Nanobody designs against WDR55

The target was WD repeat-containing protein 55 (WDR55) from Arabidopsis thaliana.

Target sequence: MEIDLGANAFGIDFHPSTNLVAAGLIDGHLHLYRYDSDSSLVRERKVRAHKESCRAVRFIDDGQRIVTASADCSILATDVETGAQVAHLENAHEDAVNTLINVTETTIASGDDKGCVKIWDTRQRSCSHEFNAHEDYISGMTFASDSMKLVVTSGDGTLSVCNLRTSKVQSQSEFSEDELLSVVIMKNGRKVICGTQNGTLLLYSWGFFKDCSDRFVDLAPNSVDALLKLDEDRLITGCDNGIISLVGILPNRIIQPIGSHDYPIEDLALSHDKKFLGSTAHDSMLKLWNLEEILEGSNVNSGNASGAAEDSDSDNDGMDLDNDPSKSSKGSKRKTKSKANTLNATNNFFADL

Starting nanobody: QVQLQESGGGLVQAGGSLRLSCTTSGFTFSRYYFSWFRQAPGEEREFVGAISYSGGSTYYADSVKGRFTISRDNAKNTFYLQMNSLKTEDTAVYYCAAQKRYFSGYTYEYDYWGQGTQVTVSS

This is the structural model for those sequences.
């Protein structure tokens, strides 16, 4: 299902428990859309959040509020129910704010165009940490909650690891000779995967961040602007050729296409139940892809060797379903519907971050 | 560090063609998106078109679609605006602009601008 936003969107985020999706637009607006399983995608609210582009958006407070960040250097909180401004941090950064992620229930991280990363307490509305490891725009961030470490990627071609317990930059990689554009943590925290401008995925082993341990070069030579963890063995790529793909990590392979836009992909997100993938691109479109149907058809078409695509988690039915002693994965054709429409893995991508 | 210089402007009759060039220098950052803007006298600067980061896709304002073509030559670090079937309404100063990671129709999103080149279309 899809809708024309009327302008390009930079950021997209799903409500943690209901069928709402938020988009931050290049014209500074924040849009909220309601969706259902039947292809209904309806704008519920439009808010003029910022004077300049709204570059990132995240739900906080169990979905009661939305935080937005902008090229105008500000961070704004908006009440979801009323659309009213709750808080406004004018000059939150000295430069355009490009990225936001949830860190804990009460903290978020923001990154700007000049390499500054800040951690905010959402209840006190105050900056608790600042990290200045990078010399160019912050492109992506992901959080390892078990160690309280934030992994940050930058257009300066490096990744850094910021320790929130010590308030220090603990590690920084060598220059990779290419921009790092996107990042996820996979393999139960053992691998960090970065998308690059030239289409290579760089795989870093946790704790050994000086240089990557592996490279996946089989993607087309198109920048990997968005990465999204689906499960510990599979991720979703969004590239500037408009292609969205399911990709396996160790073993590294392209599993299948998921969808496309005619224009470069800007952002990807998963719905709270992981049934839908949301995508935005430079075509002013928001598209929602029914992952449950797409991945179920893939298992059938790929000649599923185990006959089971259980949940990925719970839904650990990826490529290892067949040979995995736990048979993790996944549900079977039989994992079909009797699963009450709810994936048992209630983790959305950003809840793990 | 990135510098942009437009060239190729001039006087042309309506229905004619003109090719503008944008030469880049100080280019240690291959990840810039490049866009063309124009400004008619007394008007605000308006978006004309852009080329994707990969170079594979081009985008145009409705007023120039089908008449203008954007291309790039990586060996020369140069981007082009081929303007065909010119109209008197196309009279403006034409600017190239650069921004990291994306393109936009909004002038405030762009870090770097050329000085502009005049295009005058006579009837």
């Amino acid at each position: 299902m899809e809708i024309d936003l009327g302008a390009n969107a930079f950021g997209i985020d799903f409500h943690p428990s209901t069928n709402l999706v938020a988009a931050g637009l290049i014209d500074g607006h924040l849009h909220l859309y309601r969706y259902d399983s039947d292809s209904s995608l309806v704008r519920e609210r439009k808010v003029r959040a910022h004077k300049e582009s709204c570059r990132a958006v995240r739900f906080i407070d169990d979905g009661q509020r939305i935080v937005t960040a902008s090229a105008d250097c500000s961070i704004l909180a908006t009440d979801v129910e009323t659309g009213a401004q709750v808080a406004h941090l004018e000059n939150a950064h000295e430069d355009a704010v490009n990225t936001l992620i949830n860190v804990t229930e009460t903290t978020i991280a923001s990154g700007d165009d000049k390499g500054c990363v800040k951690i905010w307490d959402t209840r006190q509305r105050s900056c608790s940490h600042e990290f200045n490891a990078h010399e160019d725009y912050i492109s992506g961030m992901t959080f390892a909650s078990d160690s309280m470490k934030l992994v940050v990627t930058s257009g300066d071609g490096t990744l850094s690891v910021c320790n929130l317990r010590t308030s220090k930059v603990q590690s920084q990689s060598e220059f990779s000779e290419d921009e790092l554009l996107s990042v996820v943590i996979m393999k139960n925290g053992r691998k960090v995967i970065c998308g690059t401008q030239n289409g290579t995925l760089l795989l870093y082993s946790w704790g050994f961040f000086k240089d990557c341990s592996d490279r996946f070069v089989d993607l087309a030579p198109n920048s990997v602007d968005a990465l999204l963890k689906l499960d510990e063995d599979r991720l979703i790529t969004g590239c500037d050729n408009g292609i969205i793909s399911l990709v396996g990590i160790l073993p590294n392979r392209i599993i299948q296409p998921i969808g496309s836009h005619d224009y470069p992909i800007e952002d990807l997100a998963l719905s709270h139940d992981k049934k839908f993938l949301g995508s935005t691109a430079h075509d002013s479109m928001l598209k929602l892809w029914n992952l449950e149907e797409i991945l179920e058809g893939s298992n059938v078409n790929s000649g599923n060797a185990s006959g089971a695509a259980e949940d990925s988690d719970s839904d650990n039915d990826g490529m290892d379903l067949d040979n995995d002693p736990s048979k993790s994965s996944k549900g079977s054709k039989r994992k079909t519907k009797s699963k009450a429409n709810t994936l048992n893995a209630t983790n959305n991508f950003f809840a793990d971050l | 560090q990135v510098q942009l210089q437009e060239s190729g402007g001039g006087l042309v009759q309506a229905g004619g063609s003109l090719r503008l060039s944008c030469t880049t220098s100080g280019f240690t950052f291959s990840r810039y998106y490049f866009s063309w803007f124009r400004q008619a006298p007394g008007e605000e600067r308006e978006f004309v078109g852009a080329i994707s980061y990969s170079g594979g896709s081009t985008y145009y304002a409705d007023s120039v679609k089908g008449r203008f073509t954007i291309s790039r030559d990586n060996a020369k670090n140069t981007f082009y605006l081929q303007m065909n079937s010119l109209k008197t309404e196309d009279t403006a100063v034409y600017y190239c602009a650069a921004q990291k990671r994306y393109f936009s129709g909004y002038t405030y999103e762009y870090d770097y601008w050329g000085q502009g080149t005049q295009v005058t279309v006579s009837s």

Every structure and effect reported here came from computational prediction, not measurement.

Design 1. For the Y53R/S104L/T107P variant (numbered sequentially along the chain), the predicted binding affinity declined from the start. The changes put a positive charge in the binder's CDR2 and replaced two small polar CDR3 residues with leucine and proline. Neither nanobody could be placed reliably on the target, so contacts could not explain the decline.

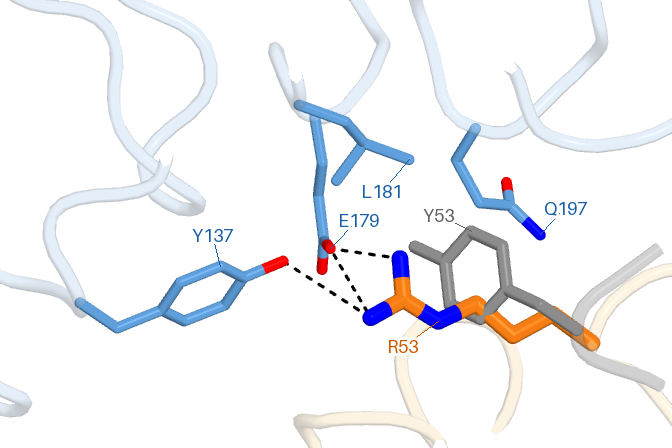
Y53R near target Tyr137, Glu179, Leu181 and Gln197, with the old binder laid onto the new pose (old side chain gray, new orange, target residues blue). The close-ups each come from a single predicted structure, whose polar contacts are dashed; some don't hold up in repeat predictions, and the text doesn't count them.

Design 2. The Y53R/S104I variant's affinity for the target was estimated to be lower than that of the starting nanobody. With arginine in CDR2 and isoleucine in CDR3, the binding mode remained uncertain and offered no explanation. The start stayed the best design so far.

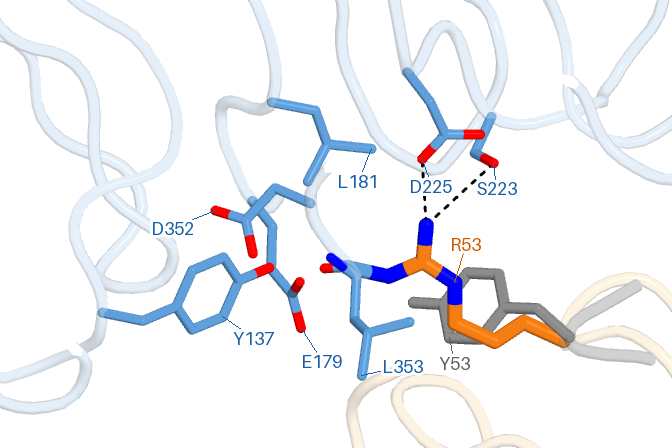
Y53R with target Tyr137, Glu179, Leu181, Ser223 and Asp225.

Design 3. With Y33W/K100R/S104F, the modelled complex seemed more tightly bound. There were no dependable earlier contacts to compare, but the binder now took a defined position. Its CDR1 Trp33 rested against target Asp240 and Pro264. In CDR3, Arg100 formed salt bridges with target Asp136 and Glu179 and lay against Tyr137, while Phe104 met target Tyr263 and His282. Arginine's flat, charged end plausibly suited two acids beside an aromatic ring, although no single change could be credited. All three were kept.

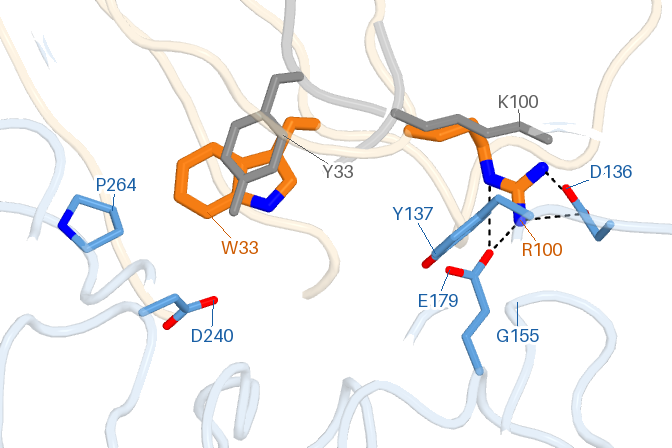
K100R and Y33W with target Asp136, Tyr137, Glu179, Asp240 and Pro264.

Design 4. For the S57N variant, the predicted affinity held steady. In CDR2, Asn57 retained serine's hydrogen bonds to target Asn222 and Asp240 and added contact with Asn241. The binder shifted, its Arg31 changed hydrogen-bond partners, and its Phe104 left target His282. Either small polar side chain appeared adequate, and serine stayed.

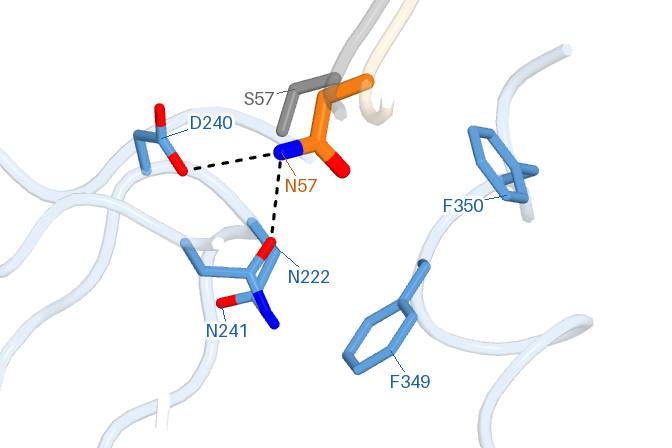
S57N with target Asn222, Asp240 and Asn241.

Design 5. The R31K/G55S/D62V variant's affinity was estimated to be close to that of the best design so far, although the binder sat differently. In CDR1, Lys31 still touched target Glu179 but lacked arginine's salt bridge to it and hydrogen bond to the Gly155 backbone. CDR2 position 55, previously out of contact, grazed target Pro221 and Asn222, while framework position 62 stayed clear. The changes were dropped.

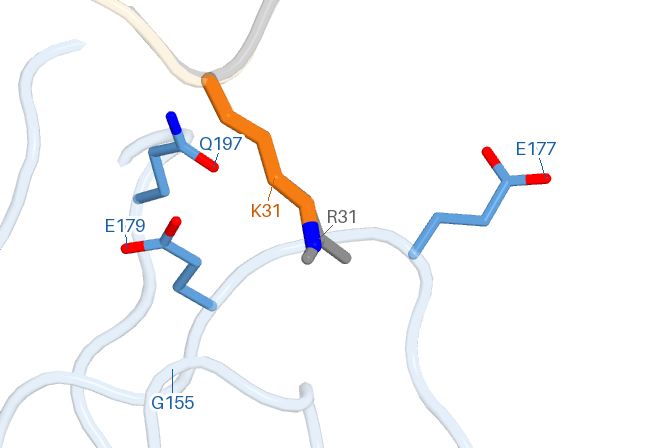
R31K near target Gly155, Glu177, Glu179 and Gln197, with the old binder laid onto the new pose.

Design 6. With V48I/Y53R/F104I, the complex was predicted to be more tightly bound. Binder Tyr53 had leaned on target Gln197 and Ser223; Arg53 kept the Gln197 contact and formed a salt bridge with Glu179. Binder Ile104 only brushed target His282, where phenylalanine had also met Tyr263, and framework position 48 remained off the interface. As the binder shifted, it lost some hydrogen bonds, but its Arg101 paired with target Asp113 and its Tyr102 hydrogen-bonded to target Arg55 and Asp113. Arg53 and Ile104 had fared worse in design 2, so any benefit probably depended on the surrounding substitutions. All three changes were carried forward.

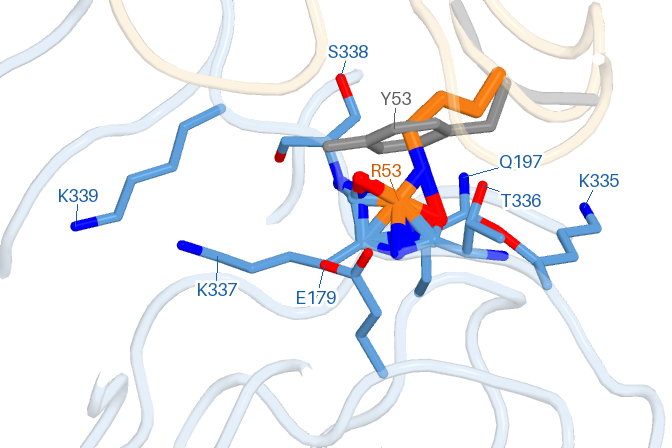
Y53R near target Glu179 and Gln197, with the old binder laid onto the new pose.

Design 7. For the R53T/T58L/Y59L variant, the computed affinity declined sharply. In CDR2, Thr53 still met target Gln197 but lost the Glu179 salt bridge. Binder Tyr59 had hydrogen-bonded to the target's Asp240 backbone and rested on Tyr263 and Pro264; leucine met Phe350 and Leu353 instead. Binder Leu58 gained only glancing contact, and Trp33 slipped off target Pro264. The new hydrophobic contacts probably could not replace the lost charge and tyrosine interactions, though the individual costs were not separated. None of the changes was kept.

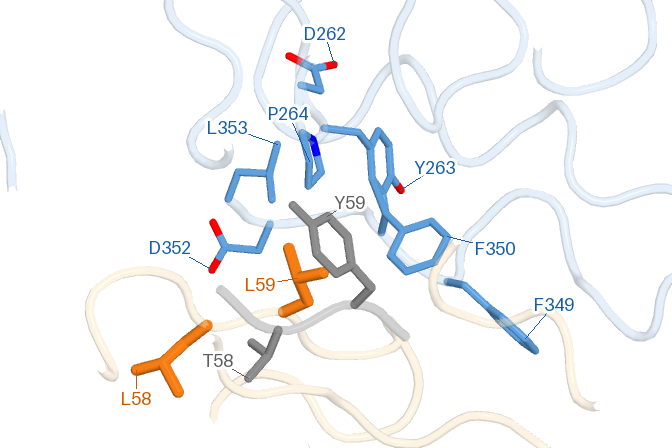
Y59L and T58L with target Tyr263, Pro264, Phe350, Asp352 and Leu353.

Design 8. The A14P variant's affinity was estimated to be about that of the best design so far. Neither residue at this framework position made lasting contact with the target. A shift gave binder Arg31 a salt bridge with target Asp136 and binder Tyr106 a hydrogen bond to the target's Asn8 backbone, without evident benefit. Alanine stayed.

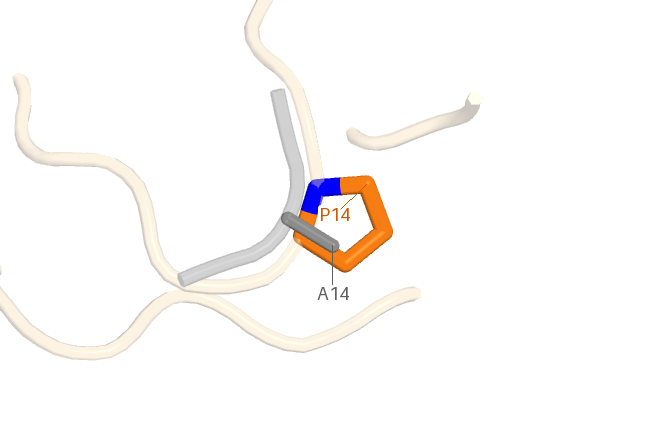
A14P, with no target residue close enough to be drawn.

Design 9. With R31K/S54T, the modelled complex seemed more tightly bound. In CDR2, Thr54 preserved serine's hydrogen bond to the target's Pro221 backbone and added contact with Asn198. Binder position 31 only skimmed the surface around target Glu179, before and after. Threonine's extra methyl group may have improved the fit, but the binder also moved and neither change was tested alone. Both were carried forward.

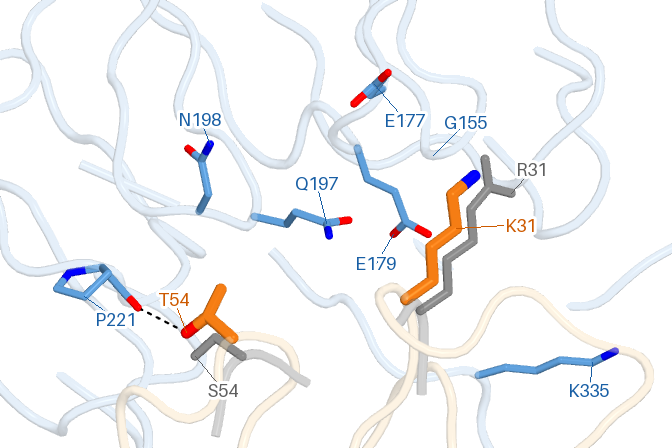
R31K and S54T with target Glu179, Gln197, Asn198 and Pro221.

Design 10. For the D62V/V64E variant, the predicted affinity declined. Neither framework position had engaged the target. Val62 now touched target Thr342 and formed a backbone-to-backbone hydrogen bond with it, while Glu64 stayed clear. In the shifted complex, binder Ile104 lost target Tyr263 and His282, and binder Tyr106 lost target Asn8. These CDR3 losses may have outweighed the gains, and the changes were dropped.

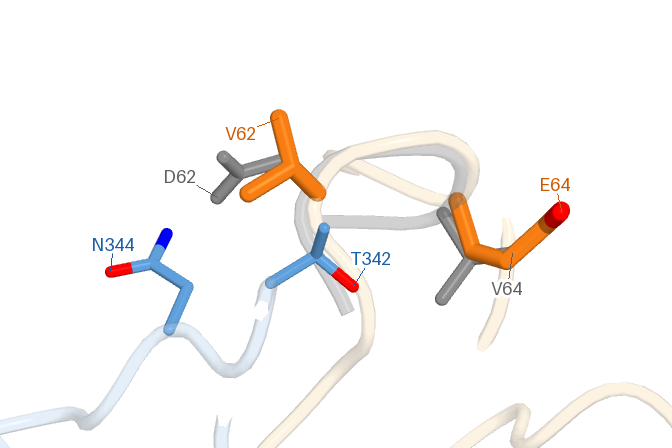
D62V and V64E with target Thr342 and Asn344.

Design 11. The G56D/Y108S variant's estimated affinity was close to that of the best design so far. In CDR2, Asp56 settled against target Pro221, which glycine had only grazed. In CDR3, Ser108 gave up tyrosine's contact with target Ile26. The effects may have cancelled, or both may have been small. Neither change was kept.

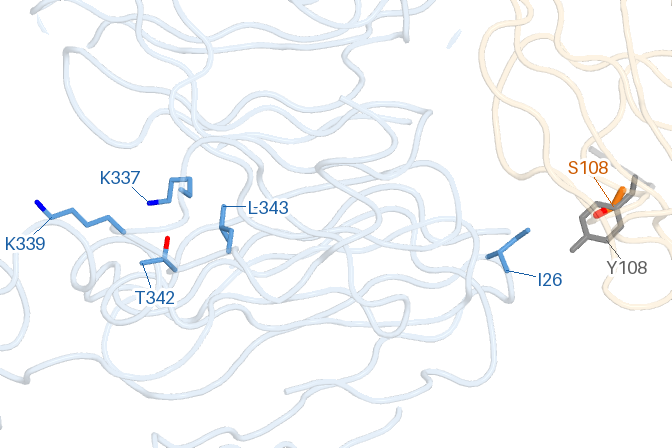
Y108S with target Ile26, Lys337, Lys339, Thr342 and Leu343.

Design 12. With S30N/K87R, the predicted complex seemed just as tightly bound. CDR1 position 30 hydrogen-bonded to target Gln197 through its own backbone in both versions, which probably explained its tolerance of a new side chain. Framework position 87 remained out of contact. The best design so far was unchanged.

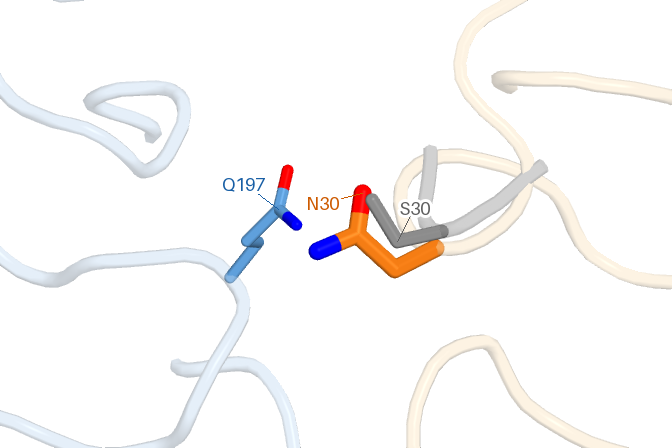
S30N with target Gln197.

Design 13. For the F79L/T88P variant, the computed affinity fell. Neither framework position had a stable target contact before or after, so direct contacts did not explain the result. The binder shifted, gaining contacts with target Arg334 and Lys337 but losing the same CDR3 contacts as in design 10, which suggested an indirect effect. The changes were discarded.

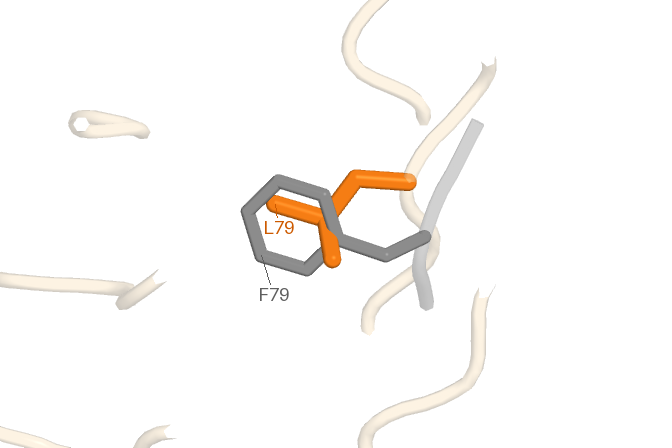
F79L, with no target residue close enough to be drawn.

Design 14. The Y102D variant's affinity was estimated to be far lower than that of the best design so far. In CDR3, Tyr102 had lain against target Phe10 and Arg55 and hydrogen-bonded to Arg55 and Asp113. With aspartate, the binder could no longer be placed reliably. The shorter side chain probably sacrificed both ring packing and hydrogen-bond reach, and target Asp113 may have repelled its charge. Tyrosine stayed.

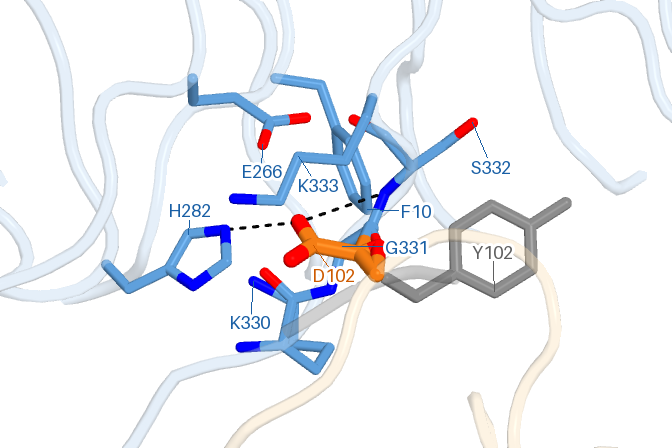
Y102D with target Phe10, Glu266 and His282.

The overall best was design 9, carrying R31K/Y33W/V48I/Y53R/S54T/K100R/S104I. It was predicted to bind far better than the start, with moderate confidence in the modelled interface.

Final nanobody: QVQLQESGGGLVQAGGSLRLSCTTSGFTFSKYWFSWFRQAPGEEREFIGAISRTGGSTYYADSVKGRFTISRDNAKNTFYLQMNSLKTEDTAVYYCAAQRRYFIGYTYEYDYWGQGTQVTVSS

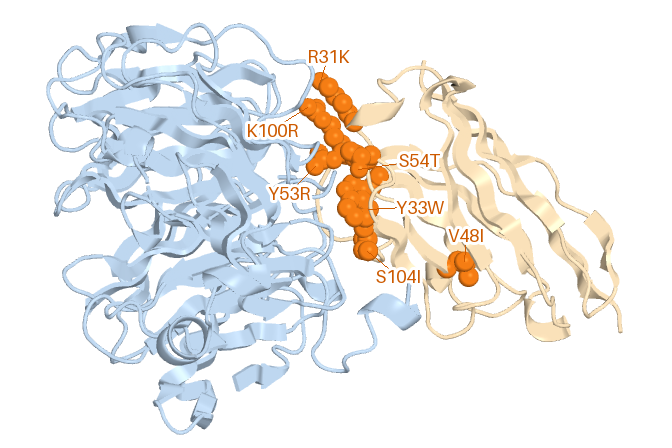
The final complex, with the target pale blue, the binder pale orange and side chains that differ from the start as orange spheres.

The predictions favored a binder that met the target's acids with arginines: Arg53 at Glu179, Arg100 at Asp136 and Glu179, and Arg101 at Asp113. They also favored aromatic packing, with the clearest evidence for binder Tyr102, whose ring met target Phe10 and Arg55. Binder Trp33 and Tyr59 covered target Asp240 and Pro264. Binder Phe103 and Tyr106 lay around target Asn8 and Ile26, though neither was varied. Small hydrogen-bonding side chains suited binder positions 54 and 57, and hydrophobic Ile104 fitted against target Tyr263.

The predictions argued against aspartate at binder position 102, and against replacing Arg53, Thr58 and Tyr59 together with threonine and leucines. They also disfavored framework changes that coincided with CDR3 losing target Asn8, Tyr263 and His282, even when new contacts appeared near the target's C-terminus.